The binder covers one face of a C-terminal helix, the edge of a neighbouring strand and a short stretch near the N-terminus of its target, a DUF2969 domain-containing protein from Fructobacillus. All structures and binding outcomes here come from computation, not measurement.

Target: MSKKNQSFAVSLKKEGDLVKVFVDEREIGQIEENQGTFAGTLGKQVVIASAQSEDEALQAMLASYNLYY

Starting antibody Fv: VH: EVQLVQSGAEVKKPGESLKISCKGSGYSSTALYIGWVRQMPGKGLEWMGIIQLNNGNTRYSPSFQGQVTISADKSISTAYLQWSSLKASDTAMYYCARYFVLDYQLTIAIWGQGTMVTVSS VL: DIQMTQSPSTLSASVGDRVTITCRASQSISNFLAWYQQRPGKAPKLLIYKASSLQSGVPSRFSGSGSGTEFTLTISSLQPDDFATYYCQHGPYRGRPSTFGQGTKVEIK

Here is the predicted structure of the unmutated complex.
Amino acid sequence: MSKKNQSFAVSLKKEGDLVKVFVDEREIGQIEENQGTFAGTLGKQVVIASAQSEDEALQAMLASYNLYY
Amino acid sequence: EVQLVQSGAEVKKPGESLKISCKGSGYSSTALYIGWVRQMPGKGLEWMGIIQLNNGNTRYSPSFQGQVTISADKSISTAYLQWSSLKASDTAMYYCARYFVLDYQLTIAIWGQGTMVTVSS
Amino acid sequence: DIQMTQSPSTLSASVGDRVTITCRASQSISNFLAWYQQRPGKAPKLLIYKASSLQSGVPSRFSGSGSGTEFTLTISSLQPDDFATYYCQHGPYRGRPSTFGQGTKVEIK
Repeated sequence: MSKKNQSFAVSLKKEGDLVKVFVDEREIGQIEENQGTFAGTLGKQVVIASAQSEDEALQAMLASYNLYY
Repeated sequence: EVQLVQSGAEVKKPGESLKISCKGSGYSSTALYIGWVRQMPGKGLEWMGIIQLNNGNTRYSPSFQGQVTISADKSISTAYLQWSSLKASDTAMYYCARYFVLDYQLTIAIWGQGTMVTVSS
Repeated sequence: DIQMTQSPSTLSASVGDRVTITCRASQSISNFLAWYQQRPGKAPKLLIYKASSLQSGVPSRFSGSGSGTEFTLTISSLQPDDFATYYCQHGPYRGRPSTFGQGTKVEIK
């Protein structure tokens, strides 16, 4: 699925408890649910460890992505 | 509830080193981004850089890259701004700033009280 | 780097006036724009984020608009507490980290 409100093309691919995040068709990181919280990573670096929702993790990942890429 | 408390004013001579601090208070269970902003006397705001305390990753303004060091100690929710050799032109107010992610954007929502640094012979 | 240019640099106004401050980006920043107020001797305070979203606790007389390269901050009816310096800032956007405008000082006429 894609989100147009973030000023770039974002898509998500769900694989079990893992959601892969793509920007402009490149995988940039993933969201992993563990016991009701969500960890967001860019590459190998954790951006947010314990988000309260998948959307919160995604927001943190994309905000951090905009800082570096 | 979330506050930023900066270390006290500094009076220094050219060539001296300095490390000033910015401590976050309150609840901190998510990503913590602290930025630094310079304001020279009578002048505007200048963005210096940002650090994510969780992983130590930094980004600097090109104007400040190599001129200062931004660092953090996440165990005490503290960010630092450091000079190895101060110049008179470093005389300024230095603000730390807490970023929040607001609708997909890193935005400064909370400012520290400022640390005045005076460098004179 | 993206340069942010505010106009005017100084503005004289009376209580009750409608005030408009503009901010121009040298490249598109979409809506990644915030406005700050700084009263003399005080730290800055967030007014507007995402170009037009009013921060909690900010009076409704403040509003923001714009997208891309041109943005405005409007004070619908200037109050005594609004005599201050205002800054726009682009936030981190597609690898461009951040820059403030030079500021607009709103003075009593």

Binder residues are marked HC (heavy chain) or LC (light chain) and numbered sequentially along each chain; unmarked residues outside mutation names belong to the target. Initially, CDR-H3 lies along the helix from D55 to L67, CDR-H2 hydrogen-bonds to the strand at V46 and V47, and CDR-L3 meets the helix end at N66. The starting design is the first parent sequence, and it stays the parent until a variant beats it.

## Variant 1

HC L106F with LC R94I scores far below the parent sequence, and no reliable complex emerges. In the parent, HC L106 rests against A63 and L67, while LC R94 lies on F8 and forms a salt bridge with D24. Phenylalanine adds bulk and isoleucine removes the charge; either could matter.

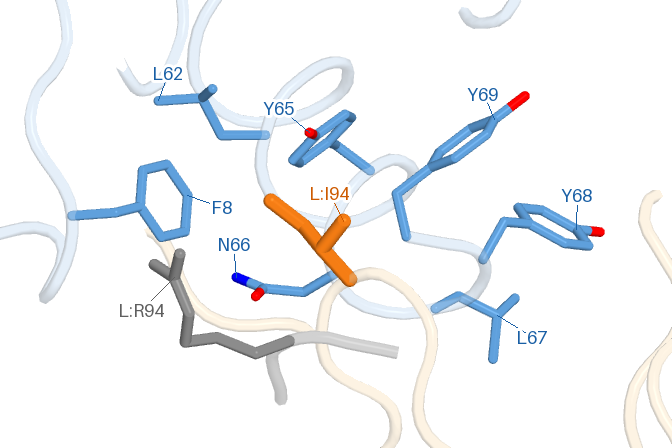
LC R94I is laid onto the parent's pose near F8 and N66, with the old side chain gray, the new one orange and target residues blue. Dashes in these pictures mark polar contacts in a single prediction; the description keeps to bonds found in a majority of the models.

## Variant 2

With HC Y33K/Y104L/L106I, predicted binding is greatly reduced and the pose is uncertain. All three positions face the helix: HC Y33 hydrogen-bonds to S64 and touches L67, and HC Y104 covers L58, Q59 and L62. Losing both aromatic rings plausibly strips away much of that packing.

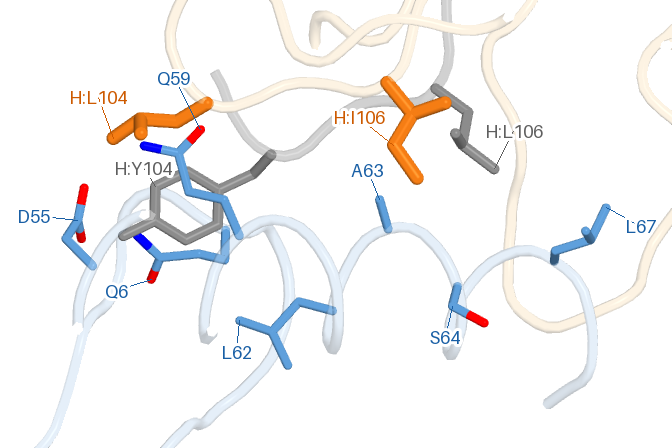
HC Y104L/L106I is laid onto the parent's pose beside Q59, L62, A63 and L67.

## Variant 3

HC Y104V with LC F32H/Y93R comes out far behind in the prediction, without a dependable pose. The two LC residues only graze S7 and N66 in the parent. Suspicion therefore falls on the CDR-H3 valine, which is probably too short to cover L58 and L62.

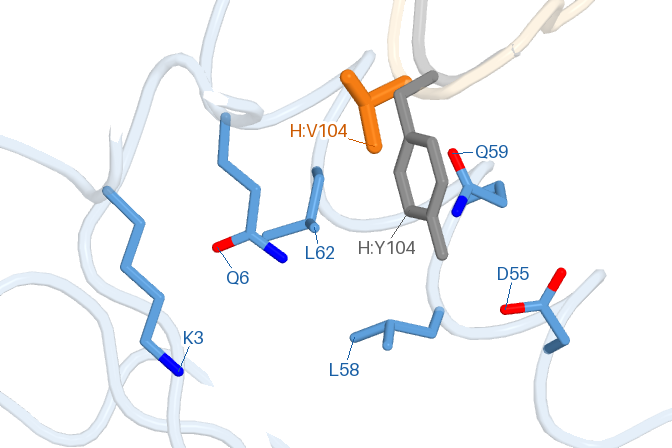
HC Y104V is shown with D55, L58, Q59 and L62.

## Variant 4

HC R59I/L106I with LC Y93L scores far below the parent and cannot be placed with confidence. HC R59, in CDR-H2, both packs against L67 and hydrogen-bonds to its backbone. Isoleucine cannot make that side-chain bond, and the branching of HC I106 may further disturb the fit around L67.

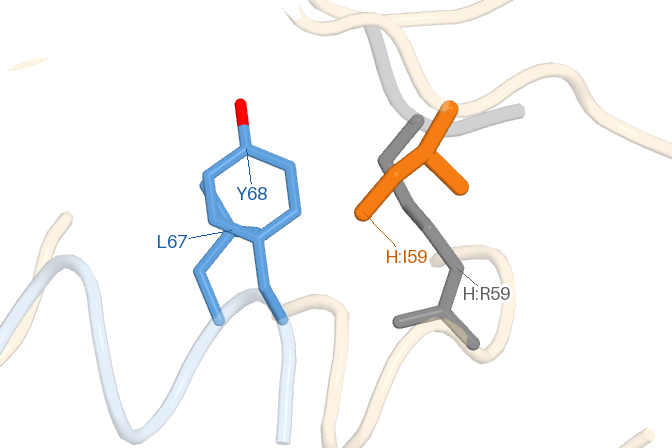
HC R59I is shown beside L67 and Y68.

## Variant 5

For HC Y104W with LC F32L, predicted binding is sharply reduced. Tryptophan keeps the helix packing and reaches K3, N5 and V10, but lacks the bond to D55; LC L32 only brushes N66. Elsewhere, HC Y33 loses S64 and HC V101 loses A60, suggesting that the larger ring unsettles its neighbours.

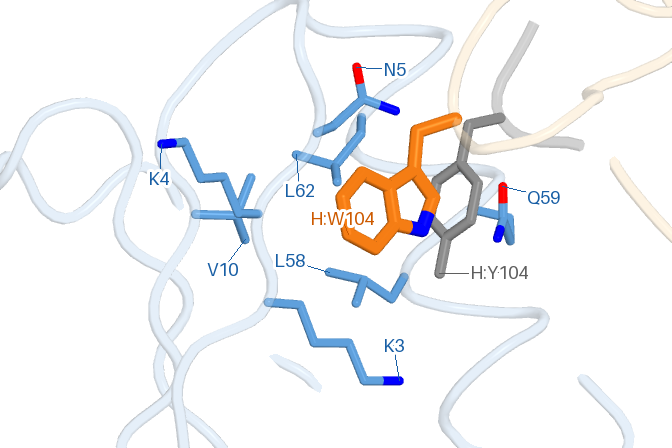
HC Y104W is shown among K3, N5, V10, L58, Q59 and L62.

## Variant 6

LC Y93T/G95S comes out behind in the prediction. LC T93 packs against N66, but the backbone hydrogen bond from LC G95 to N66 disappears. The binder shifts, losing its bonds to S64 and D55. Glycine may permit a CDR-L3 backbone shape that serine disfavours.

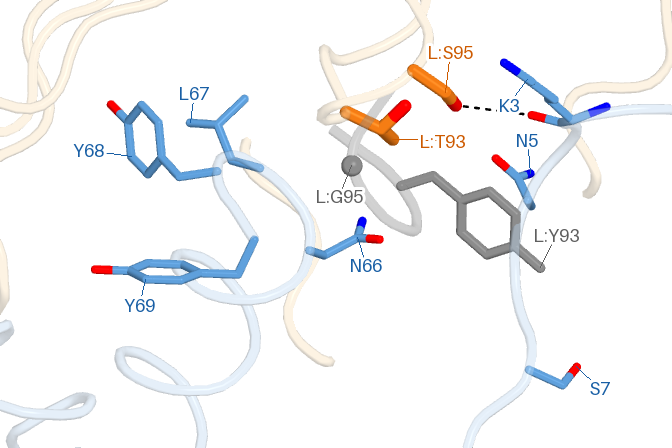
LC Y93T/G95S is shown near S7, N66 and L67.

## Variant 7

HC Q105M with LC F32Q scores below the parent. The original residues lightly touch A63 and the S7/N66 region, respectively, and neither replacement makes a lasting contact. HC L106 also leaves A63, so these peripheral residues may help position the central ones.

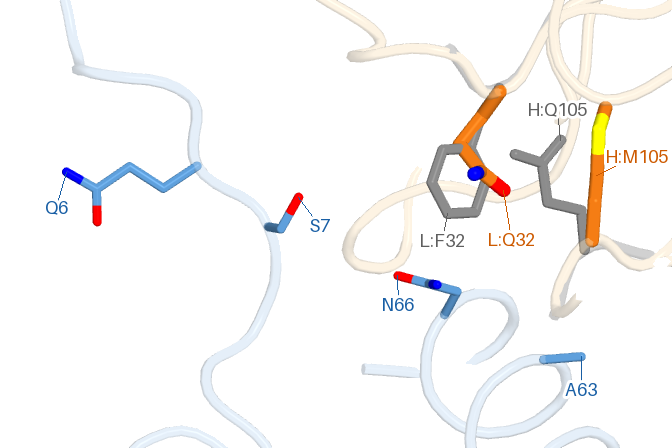
LC F32Q and HC Q105M are shown with Q6, S7, A63 and N66.

## Variant 8

With HC N55R/D103N and LC S30N, predicted binding is reduced. HC R55 keeps the bond to the V46 backbone, HC N103 still skims Q59, and LC N30 gains a bond to the Q6 backbone. However, HC Y33 loses S64 and HC Q52 loses V47, which may outweigh gains at the rim.

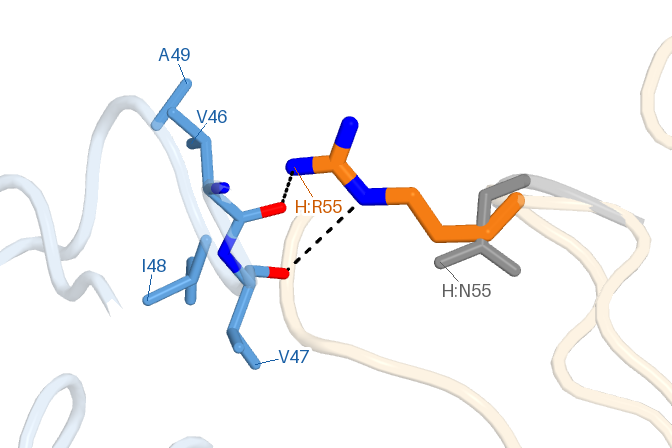
HC N55R is shown near V46 and V47, with the parent laid onto the new pose.

## Variant 9

LC S30T/Y93G falls far behind in the prediction. LC T30 picks up N5, and LC G93 remains marginal at N66. The main losses are distant: HC Y104 leaves D55 and L58, and HC V101 leaves A60. A more flexible CDR-L3 might alter how the whole Fv sits.

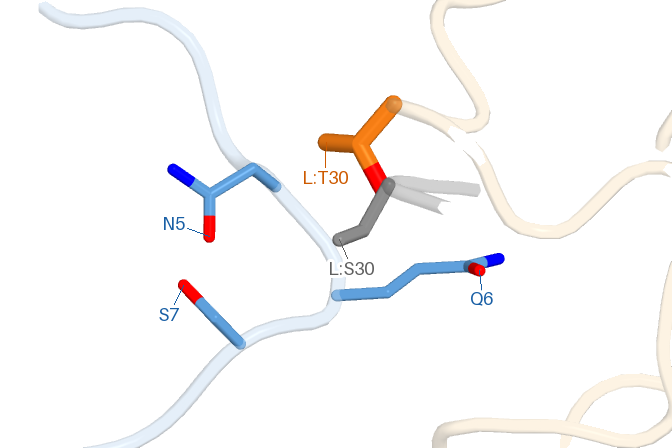
LC S30T is shown beside N5, Q6 and S7.

## Variant 10

HC D103E with LC Y93A scores far below the parent, yielding no trustworthy pose. HC D103 makes only glancing contact with Q59, as LC Y93 does with S7 and N66, so the contacts do not explain a drop this large.

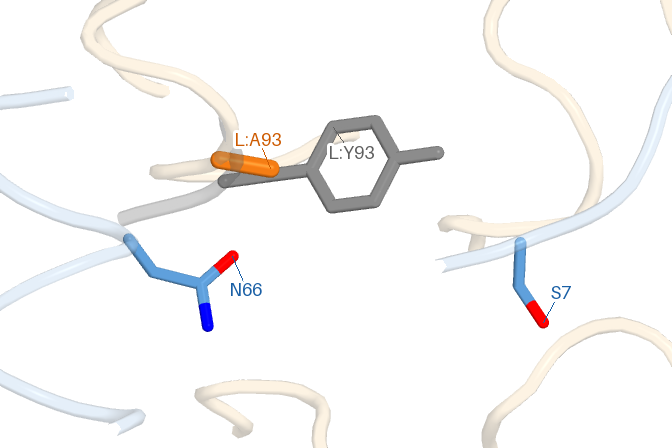
LC Y93A is shown with S7 and N66.

## Variant 11

HC I50V/Y104F leaves predicted binding essentially unchanged, and the parent is retained. HC V50 still meets L67. HC F104 gives up the hydroxyl bond to D55 but preserves the packing on L58, Q59 and L62 and the backbone bond to Q59. Alongside the leucine, valine and tryptophan variants, this suggests that the six-membered ring matters more than its hydroxyl.

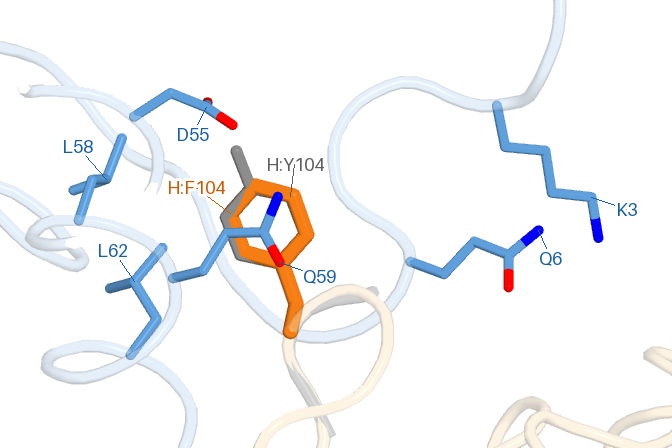
HC Y104F is shown with D55, L58, Q59 and L62.

## Variant 12

With HC Q52S/N57Q, predicted binding is improved, and this becomes the parent sequence. Serine gives up the bond that HC Q52 made to the V47 backbone, although HC N54 bonds there in the new model. The longer HC Q57 turns a faint contact into packing against Q45 and Y68.

HC L32 also settles onto I48 and A60, and HC N54 onto V46. Closer packing along the strand seems to compensate for losing the LC R94 salt bridge to D24 and the HC Y104 contact with L58.

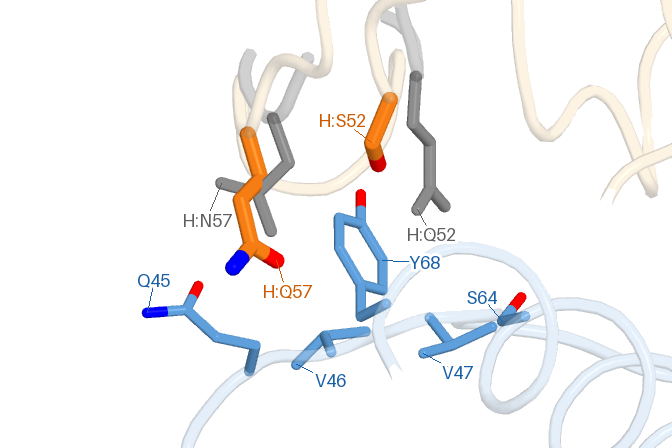
HC Q52S/N57Q is shown with Q45, V46, V47 and Y68.

## Variant 13

HC Y27T/I50F/N54P scores below the new parent. HC position 27 stays off the target, and HC F50 still touches L67. Proline keeps the strand packing but cannot donate the hydrogen bond of HC N54 to V47. HC Q57 also loses Y68 and HC R59 its packing on L67, perhaps through crowding by the phenylalanine.

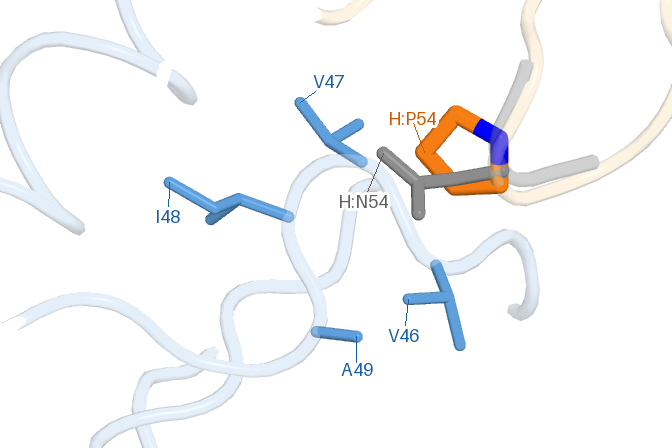
HC N54P is shown beside V46, V47 and I48.

## Variant 14

HC L106V with LC R96M comes out far behind in the prediction. LC position 96 barely reaches N66 with either side chain. The shorter HC V106 keeps A63 but loses L67, suggesting that leucine's reach is needed to bridge these successive helix turns.

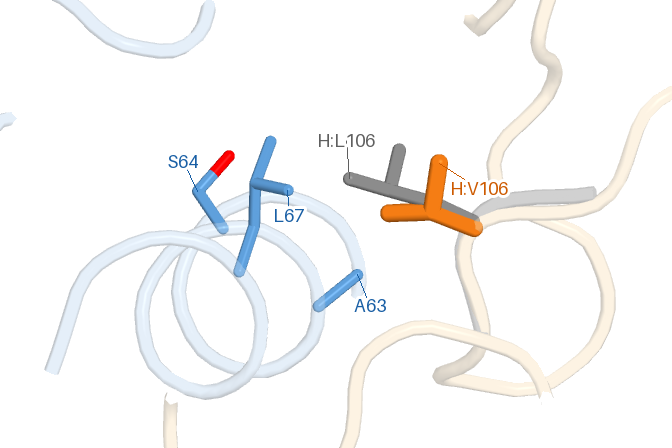
HC L106V is shown with A63, S64 and L67.

## Variant 15

Predicted binding is reduced by HC S52D with LC R94G. Glycine keeps the backbone bond to N66 but loses the arginine's packing on F8 and its bond to the S7 backbone. HC D52 places a charge near V46 and V47, possibly a poor match for their nonpolar side chains. HC L32 leaves I48 and A60, and HC Y33 leaves L67.

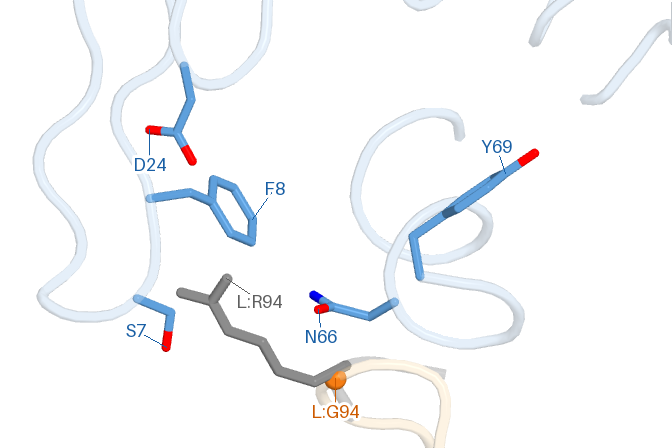
LC R94G is shown near S7, F8, D24 and N66.

## Variant 16

HC Y33N with LC G95I scores far below the parent. Asparagine loses the tyrosine's bond to S64 and hardly touches L67, while LC I95 loses the backbone bond to N66. The pose moves, as it did with serine at LC position 95, again hinting that this turn needs glycine.

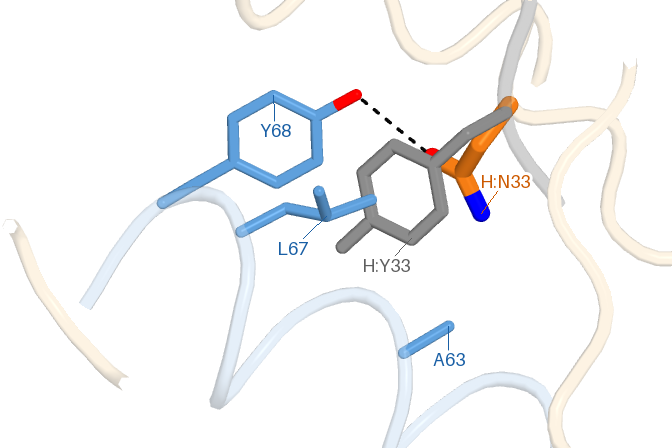
HC Y33N is shown near A63, L67 and Y68, with the parent laid onto the new pose.

## Variant 17

HC N55L/L106F with LC Y93F ends up far behind in the prediction. HC L55 trades a bond to the V46 backbone for packing, and LC F93 lacks the parent's backbone bond to N66. HC F106 spreads onto S64 while HC Y33 loses its bond there, which suggests crowding. The D24 salt bridge returns without rescuing the variant.

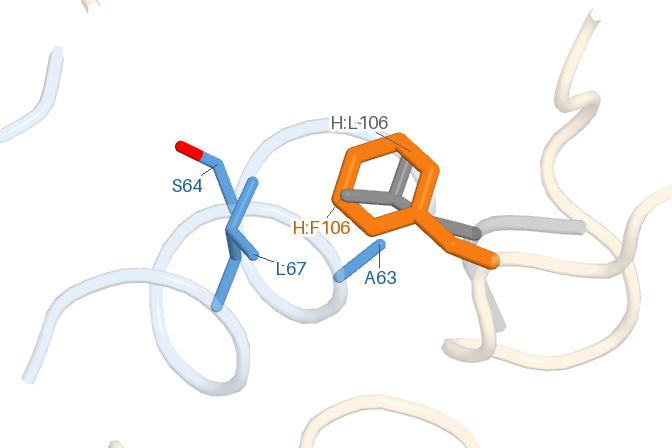
HC L106F is shown against A63, S64 and L67.

## Variant 18

HC L32F/Q57L with LC Y93I scores above the parent and is carried forward. HC F32, in CDR-H1, keeps I48 and A60 and adds V47, a nonpolar patch between strand and helix that should suit an aromatic ring. HC L57 maintains the packing on Q45 and Y68, while LC I93 loses the backbone bond to N66 and only grazes the target.

HC Y104 regains L58 and HC D103 gains a backbone bond to Q59, though HC N54 no longer packs against V46. Better nonpolar coverage is a plausible explanation, but no single mutation can be credited.

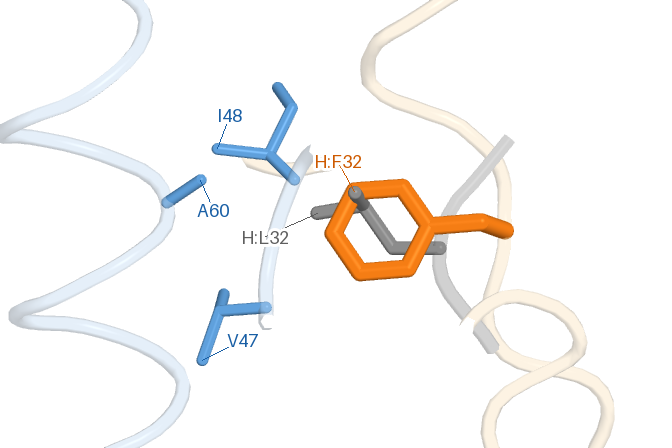
HC L32F is shown against V47, I48 and A60.

## What the predictions favor

Variant 18 is the best design overall, scoring far above the start with a confidently modelled interface. It carries HC L32F/Q52S/N57L and LC Y93I.

Final sequence: VH: EVQLVQSGAEVKKPGESLKISCKGSGYSSTAFYIGWVRQMPGKGLEWMGIISLNNGLTRYSPSFQGQVTISADKSISTAYLQWSSLKASDTAMYYCARYFVLDYQLTIAIWGQGTMVTVSS VL: DIQMTQSPSTLSASVGDRVTITCRASQSISNFLAWYQQRPGKAPKLLIYKASSLQSGVPSRFSGSGSGTEFTLTISSLQPDDFATYYCQHGPIRGRPSTFGQGTKVEIK

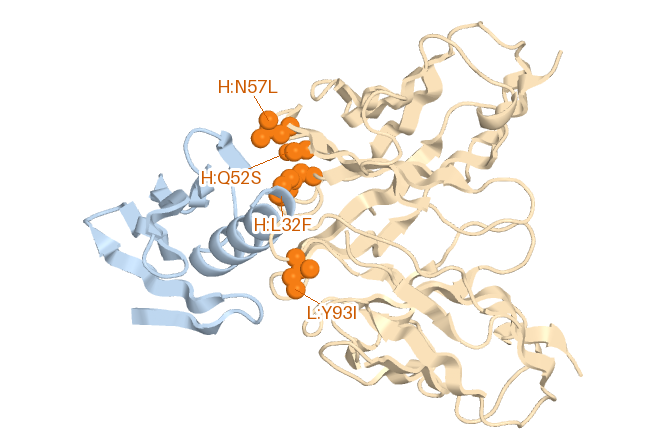
The final complex is shown with the target pale blue, the binder pale orange and side chains that differ from the start as orange spheres.

Because mutations always came in groups, preferences at individual positions are inferences. Along the helix, the predictions favor closely fitted nonpolar and aromatic side chains: tyrosine or phenylalanine at HC 104 over L58, Q59 and L62, valine at HC 101 against A60 and A63, and leucine at HC 106 spanning A63 and L67. L67 is further enclosed by HC Y33, which bonds to S64, by HC R59, and by isoleucine or valine at HC 50.

Along the strand, they favor hydrogen-bond donors at HC 54 and 55 for the V47 and V46 backbone, a small neutral residue at HC 52, an aromatic ring at HC 32, and leucine or glutamine at HC 57 against Q45 and Y68. At the helix end, they favor keeping LC R94 and G95, whose backbones bond to N66. The bonds to D24 and D55 appear dispensable.

The changes to avoid, on this computed evidence, are reshaping HC L106, removing the ring of HC Y33, shrinking or enlarging the ring at HC 104, adding a side chain to LC G95, and gaining rim contacts at the cost of the fit along the helix.